# Side-chain replacements in a nanobody against a Lokiarchaeota protein

The target was a phosphotyrosine protein phosphatase I domain-containing protein from Candidatus Lokiarchaeota.

Target sequence: MSIKNVLFICYANTCRSPAAEYIAKGLKQTKYKERLKNINFDSAGWHDAFDHAQPETQHYIEKKGVRFSDFRPKIISRELIEKQDLIIGMERYHLIKLKRRFRELKPHLEGKLFTLKEFNGDMESPNIPDPYKTGSENYRKILQIIEENVEILVKKIIEKNGTK

Starting nanobody, numbered sequentially along the chain: QVQLQESGGGLVQAGGSLRLSCAASGSTFGIHIMGWYRQAPGKEREQVAGITSNGFTNYADSVKGRFTISRDNDTVYLQMNSLKPEDTAVYYCAALQYADPYLGYSYTYWGQGTQVTVSS

Co-folded model of the target and the binder:
Amino acid sequence: MSIKNVLFICYANTCRSPAAEYIAKGLKQTKYKERLKNINFDSAGWHDAFDHAQPETQHYIEKKGVRFSDFRPKIISRELIEKQDLIIGMERYHLIKLKRRFRELKPHLEGKLFTLKEFNGDMESPNIPDPYKTGSENYRKILQIIEENVEILVKKIIEKNGTK
Amino acid sequence: QVQLQESGGGLVQAGGSLRLSCAASGSTFGIHIMGWYRQAPGKEREQVAGITSNGFTNYADSVKGRFTISRDNDTVYLQMNSLKPEDTAVYYCAALQYADPYLGYSYTYWGQGTQVTVSS
């Protein structure tokens, strides 16, 4: 089964998951344009903490030449979840909350929920910590981890879809 | 509790092949990822290959194209072709399990290891 719709989630949709979404969109617009043209990337969160992404995330994305001005944080909804072929959390608890909140969707969610690092095979350190208020250097390091793992993820999706 | 039992290790000449198997037993519900790690003497344990419950695979660069991971229910296999002396290590099966769909806990279980020795 091909992967078409990918959702990144974190707690507030202001730091980690917007970075993952826009790094993936940047790769879709440049390096993997033809191979990702039919793949959609989105993000959402659990908590309505801010009406904008954190400046550090916006700065990181814009330095890569990716337009970020259209981004607005949003809350996970049933309608959003039902569209997805793959749902990627930054931490395990993001996924546990999703399973609890949307128990009625259990058959749809089967086999679709992974943390970013788990999906890429890391069985020892599956979480990407929240960089909020951890200082600019640590914040940047976390976004670099996300960027590296998002490229691995998109290559795996390309390979999976291309073998059919 | 999950128990992992590896088999299929041994001594092989360079260029040869081996197939490792690992069966998970016990409370195996919720095993999310299975895979193989290896540790050579004096080195840190490294990931060799992994496979998710929905069939996505991961390989270390050093084994890509030579090793193939596969999974049948709670048993994982590692087909190891074109073996090199550098592949000599103890190979460990690993399984990542979500302990409860409503709790944040997960556990990584490890097998006892099986020796793979590749002679030149």

All structures and effects on binding described here were computed, not measured.

1. The first variant introduced T52N, L96Y and P101E. Thr52 in CDR2 had rested on target Phe114. In CDR3, Leu96 had packed against target Arg92, Glu118 and Met123, while Pro101 grazed target Ile96. The variant ranked far worse than the starting design, which remained the incumbent, or best so far. No reliable complex emerged to show why.

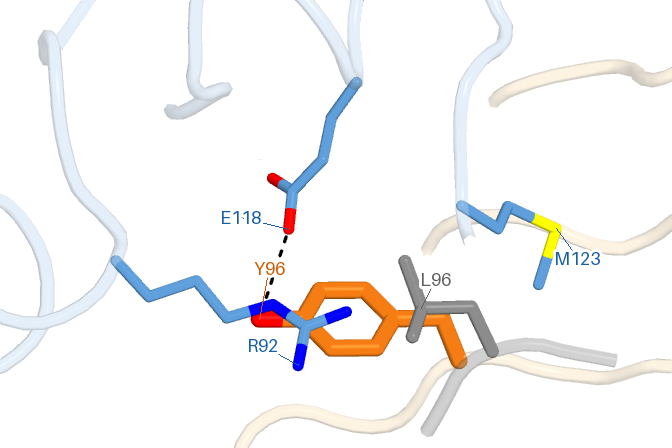
L96Y beside target Arg92, Glu118 and Met123, with the old side chain gray, the new one orange and target residues blue. Only one of the repeated predictions is pictured each time, with dashes for its possible hydrogen bonds; the description keeps to bonds found in a majority of the models.

2. T52W came with N58R and Y102V. Asn58 in CDR2 had hydrogen-bonded to target Lys156 and the Phe119 backbone, and Tyr102 in CDR3 had lain against target Arg100. The combination was predicted to be very damaging. Its binding geometry was too uncertain to implicate any one replacement.

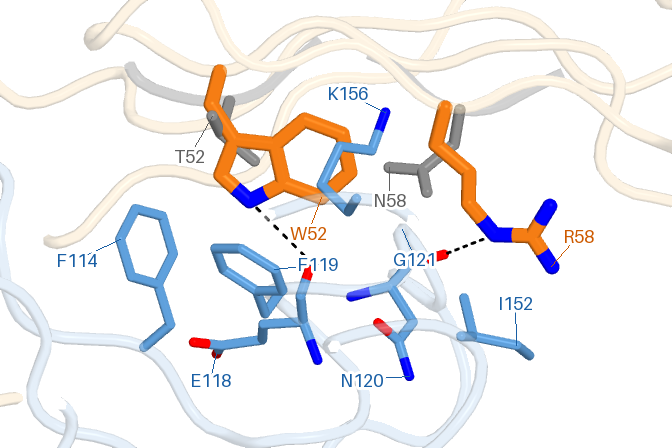
N58R and T52W near target Phe114, Phe119, Asn120 and Lys156.

3. T52L, N58T and P101E altered the residues that touched target Phe114, Lys156 and Ile96, respectively. The modelled interaction became far stronger, and this variant became the incumbent. Leu52 reached both Phe114 and Phe119 of the target, plausibly burying more nonpolar surface. Thr58 hydrogen-bonded to target Lys156 and the Asn120 backbone, and Glu101 formed a salt bridge with target Lys106. The gain could not yet be apportioned.

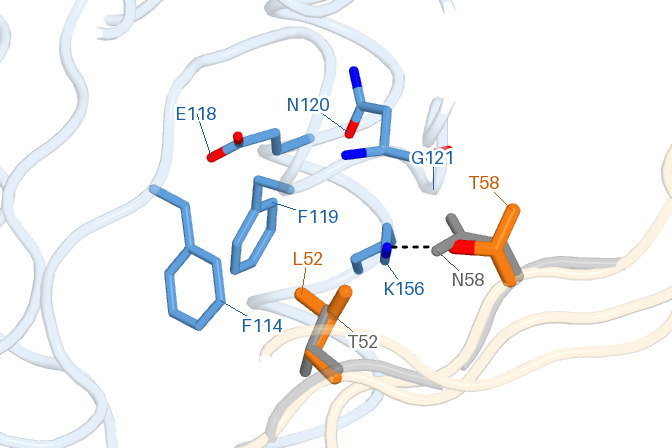
N58T and T52L near target Phe114, Phe119, Asn120 and Lys156.

4. S53G, Y102L and L103F followed. Ser53 had brushed target Phe114, while Tyr102 packed on target Arg100 and Leu103 only skimmed it. The variant ranked worse. Leu102 kept a backbone hydrogen bond to that arginine but lost the packing, perhaps for want of a flat ring. Gly53 made no lasting contact, and Phe103 added little.

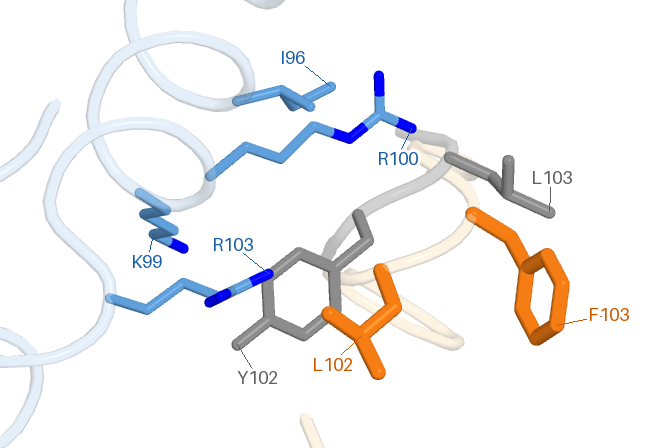
Y102L and L103F near target Ile96, Lys99, Arg100 and Arg103.

5. T57S removed a methyl group from a CDR2 residue at the edge of target Lys156. It was predicted to be tolerated, with no gain to displace the incumbent. Serine stayed equally peripheral, suggesting that the methyl contributed little.

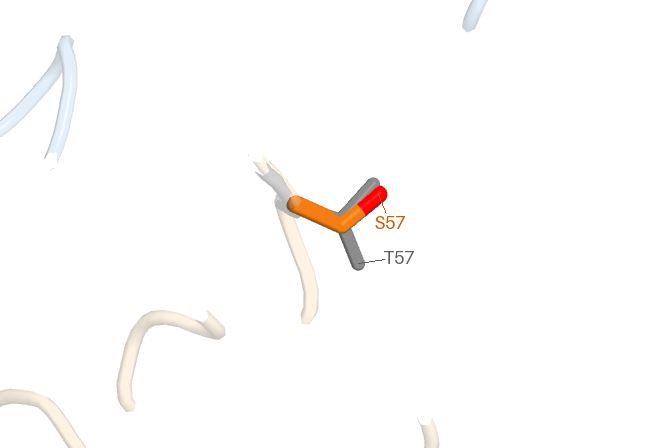
T57S, with no target residue close enough to be drawn.

6. F56W, A94F and Y102W enlarged three side chains. Phe56 in CDR2 had sat among target Ile3, Phe119, Lys156, Ile157 and Lys160, Ala94 against target Met123, and Tyr102 against target Arg100. A far weaker binder was expected. The larger rings found no new partners, and backbone hydrogen bonding was lost at binder position 102 and between Thr58 and target Asn120. Added bulk may have disturbed the fit.

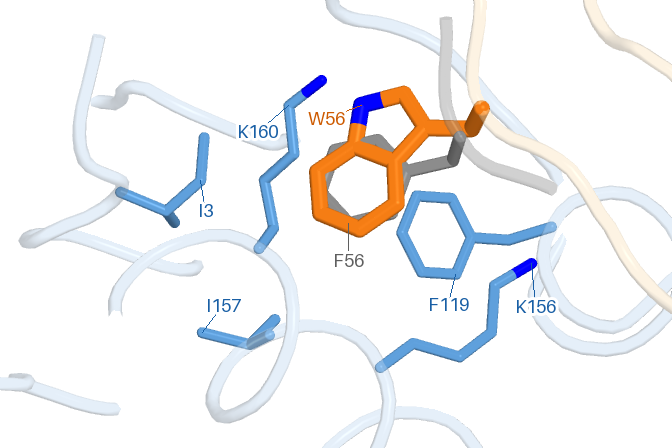
F56W among target Ile3, Phe119, Lys156, Ile157 and Lys160.

7. L96Y was tested alone, where Leu96 now packed only on target Met123. It was predicted to be advantageous and was carried forward. Tyr96 kept that contact while packing on and hydrogen-bonding to target Glu118. A ring tipped with a hydroxyl apparently suited this pairing of methionine and carboxylate.

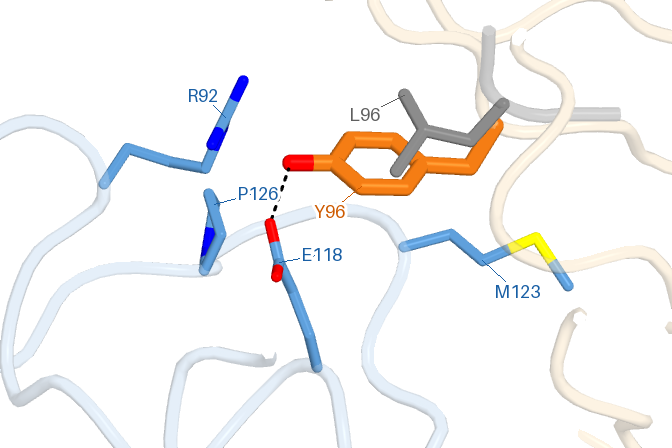
L96Y near target Arg92, Glu118, Met123 and Pro126.

8. H32R changed a CDR1 histidine that lay on target Phe114 and hydrogen-bonded to target Glu118 and the Leu113 backbone. The ranking hardly moved, so histidine stayed. Arginine made similar contacts, with a salt bridge to the glutamate, and probably just exchanged one adequate polar interaction for another.

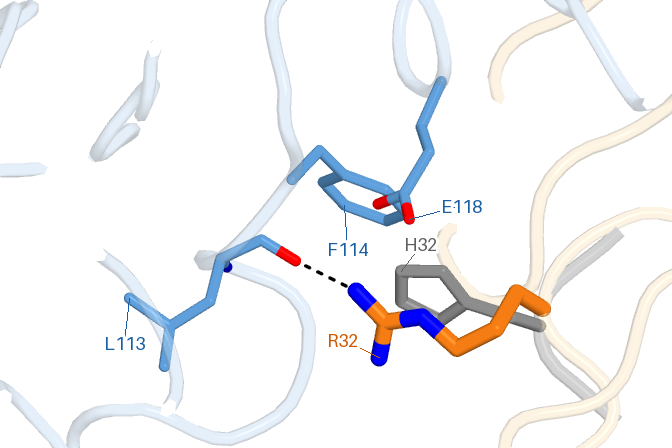
H32R beside target Leu113, Phe114 and Glu118.

9. L103S, G104L and S106P altered a loosely engaged stretch of CDR3. Leu103 had skimmed target Arg92, Ile96 and Arg100, Gly104 had grazed the same isoleucine, and Ser106 had no steady partner. The variant ranked better and became the incumbent. The Ser103 backbone hydrogen-bonded to target Arg92, Leu104 packed on target Tyr93 and Ile96, and Pro106 met target Pro126. Together they presumably seated the loop better, although framework Arg45 lost its salt bridge to target Glu124.

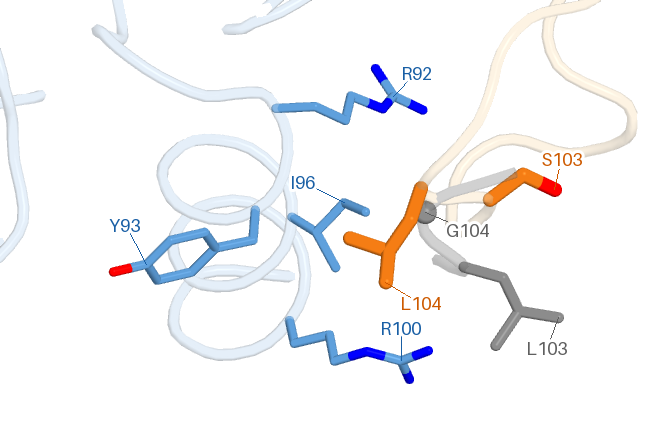
G104L and L103S near target Arg92, Tyr93, Ile96 and Arg100.

10. G35I, F56D and S103I came next. Gly35 in CDR1 had barely reached target Met123, Phe56 had packed on target Ile3, Phe119, Lys156 and Lys160, and Ser103 had bonded to target Arg92. The set was expected to hurt greatly. Asp56 formed a salt bridge with target Lys160 but abandoned the ring's other partners, probably a poor trade. Ile35 remained marginal, and Ile103 kept the backbone bond.

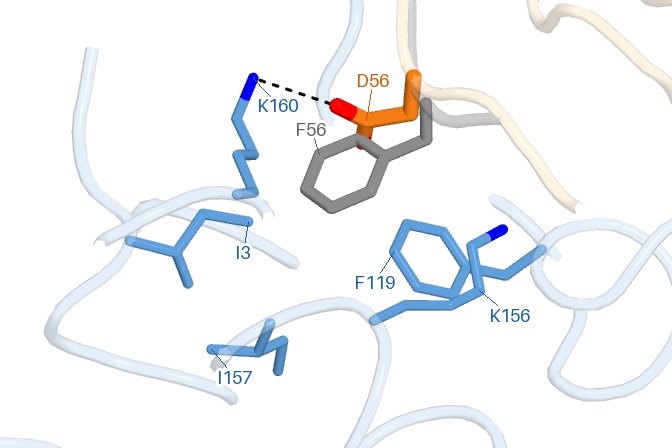
F56D among target Ile3, Phe119, Lys156 and Lys160.

11. L52D put an aspartate where leucine had covered target Phe114 and Phe119. The modelled interaction became far weaker. Asp52 scarcely touched the first ring and missed the second, and neighboring binder Asn54 lost its packing. A carboxylate was evidently ill suited to this aromatic surface.

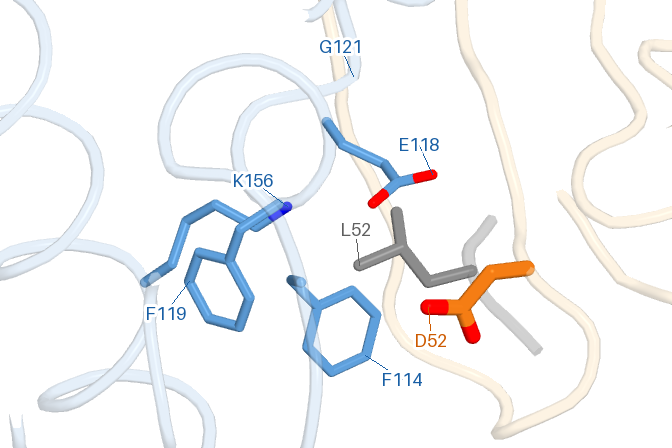
L52D near target Phe114, Glu118 and Phe119.

12. L52T, T58N and S103L restored three starting residues. Leu52 had spanned the target phenylalanines, Thr58 had bonded to target Asn120 and Lys156, and Ser103 to target Arg92. This variant ranked far worse. Asn58 still hydrogen-bonded to the target and Leu103 kept the backbone bond, but Thr52 missed target Phe119, making it a likely contributor.

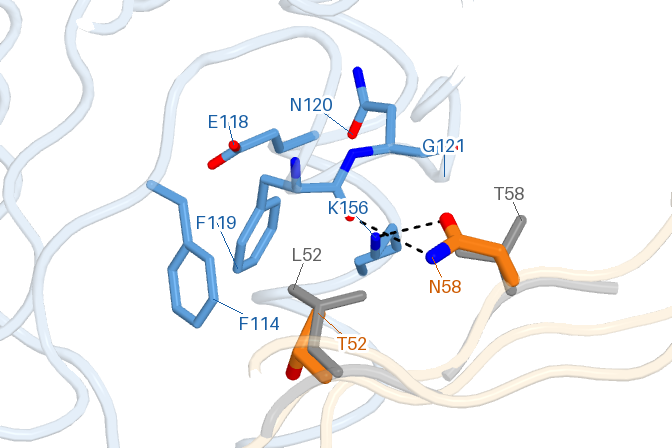
T58N and L52T near target Phe114, Phe119, Asn120 and Lys156.

13. L52T alone shortened the side chain lying across target Phe114 and Phe119. It too was expected to be a far weaker binder. Threonine reached only the first ring, and binder Tyr37 lost its packing on target Met123. This isolated the value of leucine and suggested that T52L had supplied much of the gain in variant 3.

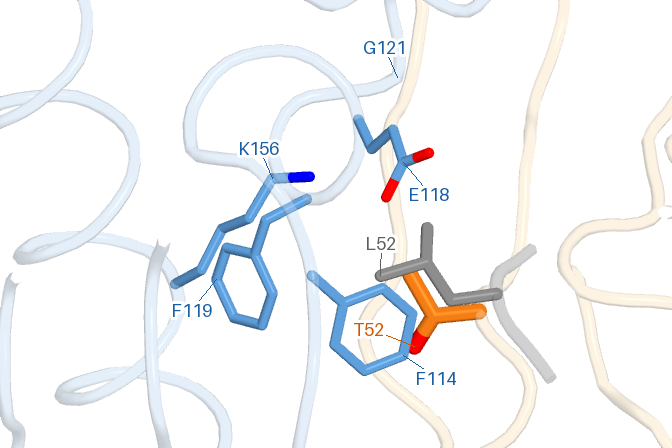
L52T near target Phe114, Glu118 and Phe119.

14. D100R reversed the charge of a CDR3 residue that only brushed target Arg92. The predicted interaction was essentially unchanged, and the incumbent stood. The new arginine remained on the fringe, where charge seemed to matter little.

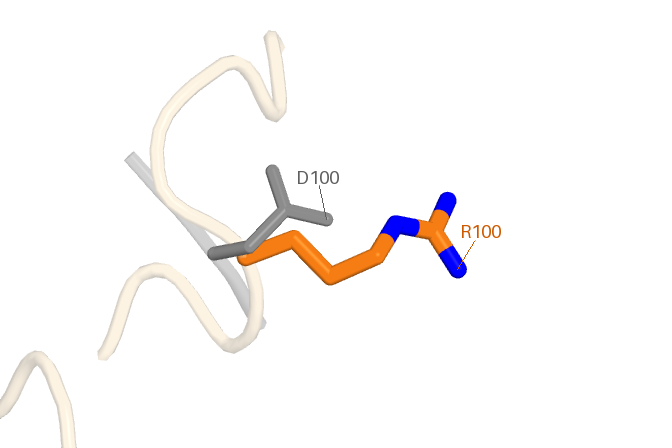
D100R, with no target residue close enough to be drawn.

15. H32F, T58S and T108K were combined. His32 had contacted target Phe114 and Glu118, Thr58 target Asn120 and Lys156, and Thr108 in CDR3 had hydrogen-bonded to the target Met123 backbone. They were predicted to be highly damaging. Ser58 preserved the hydrogen bonding, and Lys108 traded its backbone bond for a salt bridge with target Glu124. Neither Phe32 nor Tyr96 hydrogen-bonded to target Glu118, which may have been the costlier loss.

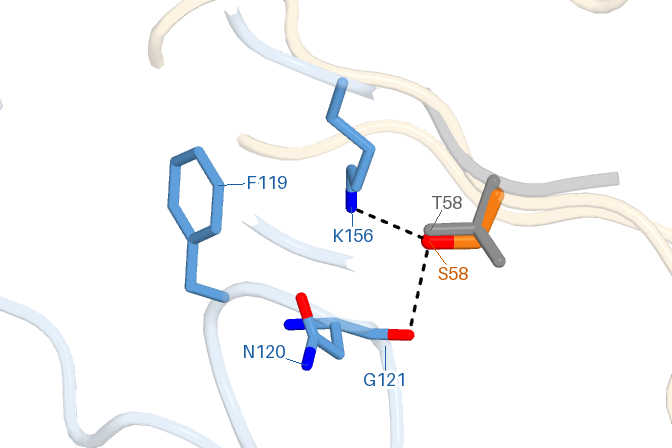
T58S near target Phe119, Asn120, Gly121 and Lys156.

16. L52E, T58H and T108D replaced the leucine on the target phenylalanines and the threonines bonded to target Asn120 and Met123. The variant ranked far worse and yielded no dependable complex. Charge at binder position 52 was a plausible cause, given L52D, but was not isolated here.

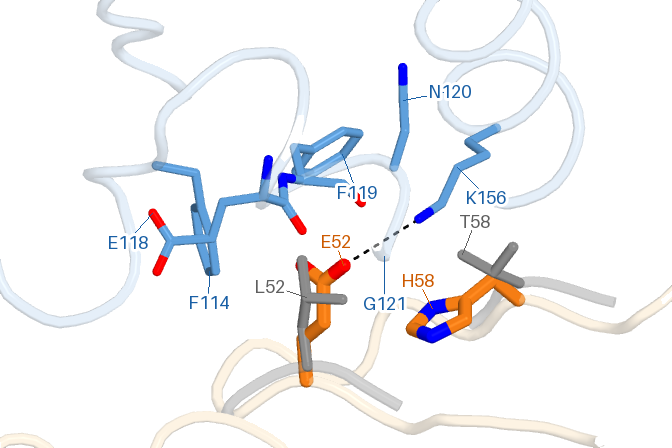
L52E and T58H near target Phe114, Phe119, Asn120 and Lys156.

17. N54L, F56Q and S103W were introduced together. Asn54 had hydrogen-bonded to the target Gly111 backbone, Phe56 had packed between target Ile3, Phe119 and nearby lysines, and Ser103 had bonded to target Arg92. The changes were expected to hurt severely. The nanobody could not be placed with confidence, leaving the cause unresolved.

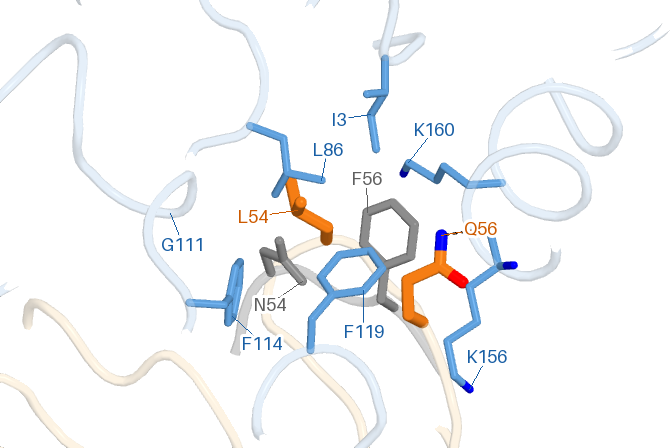
F56Q and N54L near target Ile3, Gly111, Phe114, Phe119 and Lys156.

The best design was variant 9, which carried T52L, N58T, L96Y, P101E, L103S, G104L and S106P. It ranked far better than the start, and its interface was predicted with confidence.

Final sequence: QVQLQESGGGLVQAGGSLRLSCAASGSTFGIHIMGWYRQAPGKEREQVAGILSNGFTTYADSVKGRFTISRDNDTVYLQMNSLKPEDTAVYYCAAYQYADEYSLYPYTYWGQGTQVTVSS

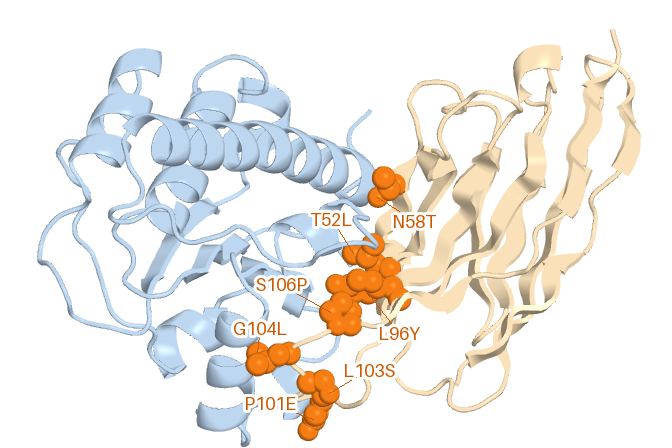
The final complex, with the target pale blue, the binder pale orange and side chains that differ from the start as orange spheres.

The predictions favored, most clearly, leucine at binder position 52, spanning target Phe114 and Phe119, and tyrosine at 96, joining target Glu118 and Met123. They also favored a hydrogen-bond donor at 32, with histidine and arginine about equal. Evidence from combined replacements supported Phe56 beside target Ile3 and Phe119, Thr58 by target Asn120 and Lys156, and Glu101 opposite target Lys106. It likewise supported Tyr102 on target Arg100, and Ser103, Leu104 and Pro106 together in CDR3. Binder positions 57 and 100 tolerated the changes tried.

The predictions argued against short polar or acidic side chains at binder position 52. More tentatively, they disfavored bulk that reached no new partner, and salt bridges gained at the expense of existing packing or hydrogen bonds.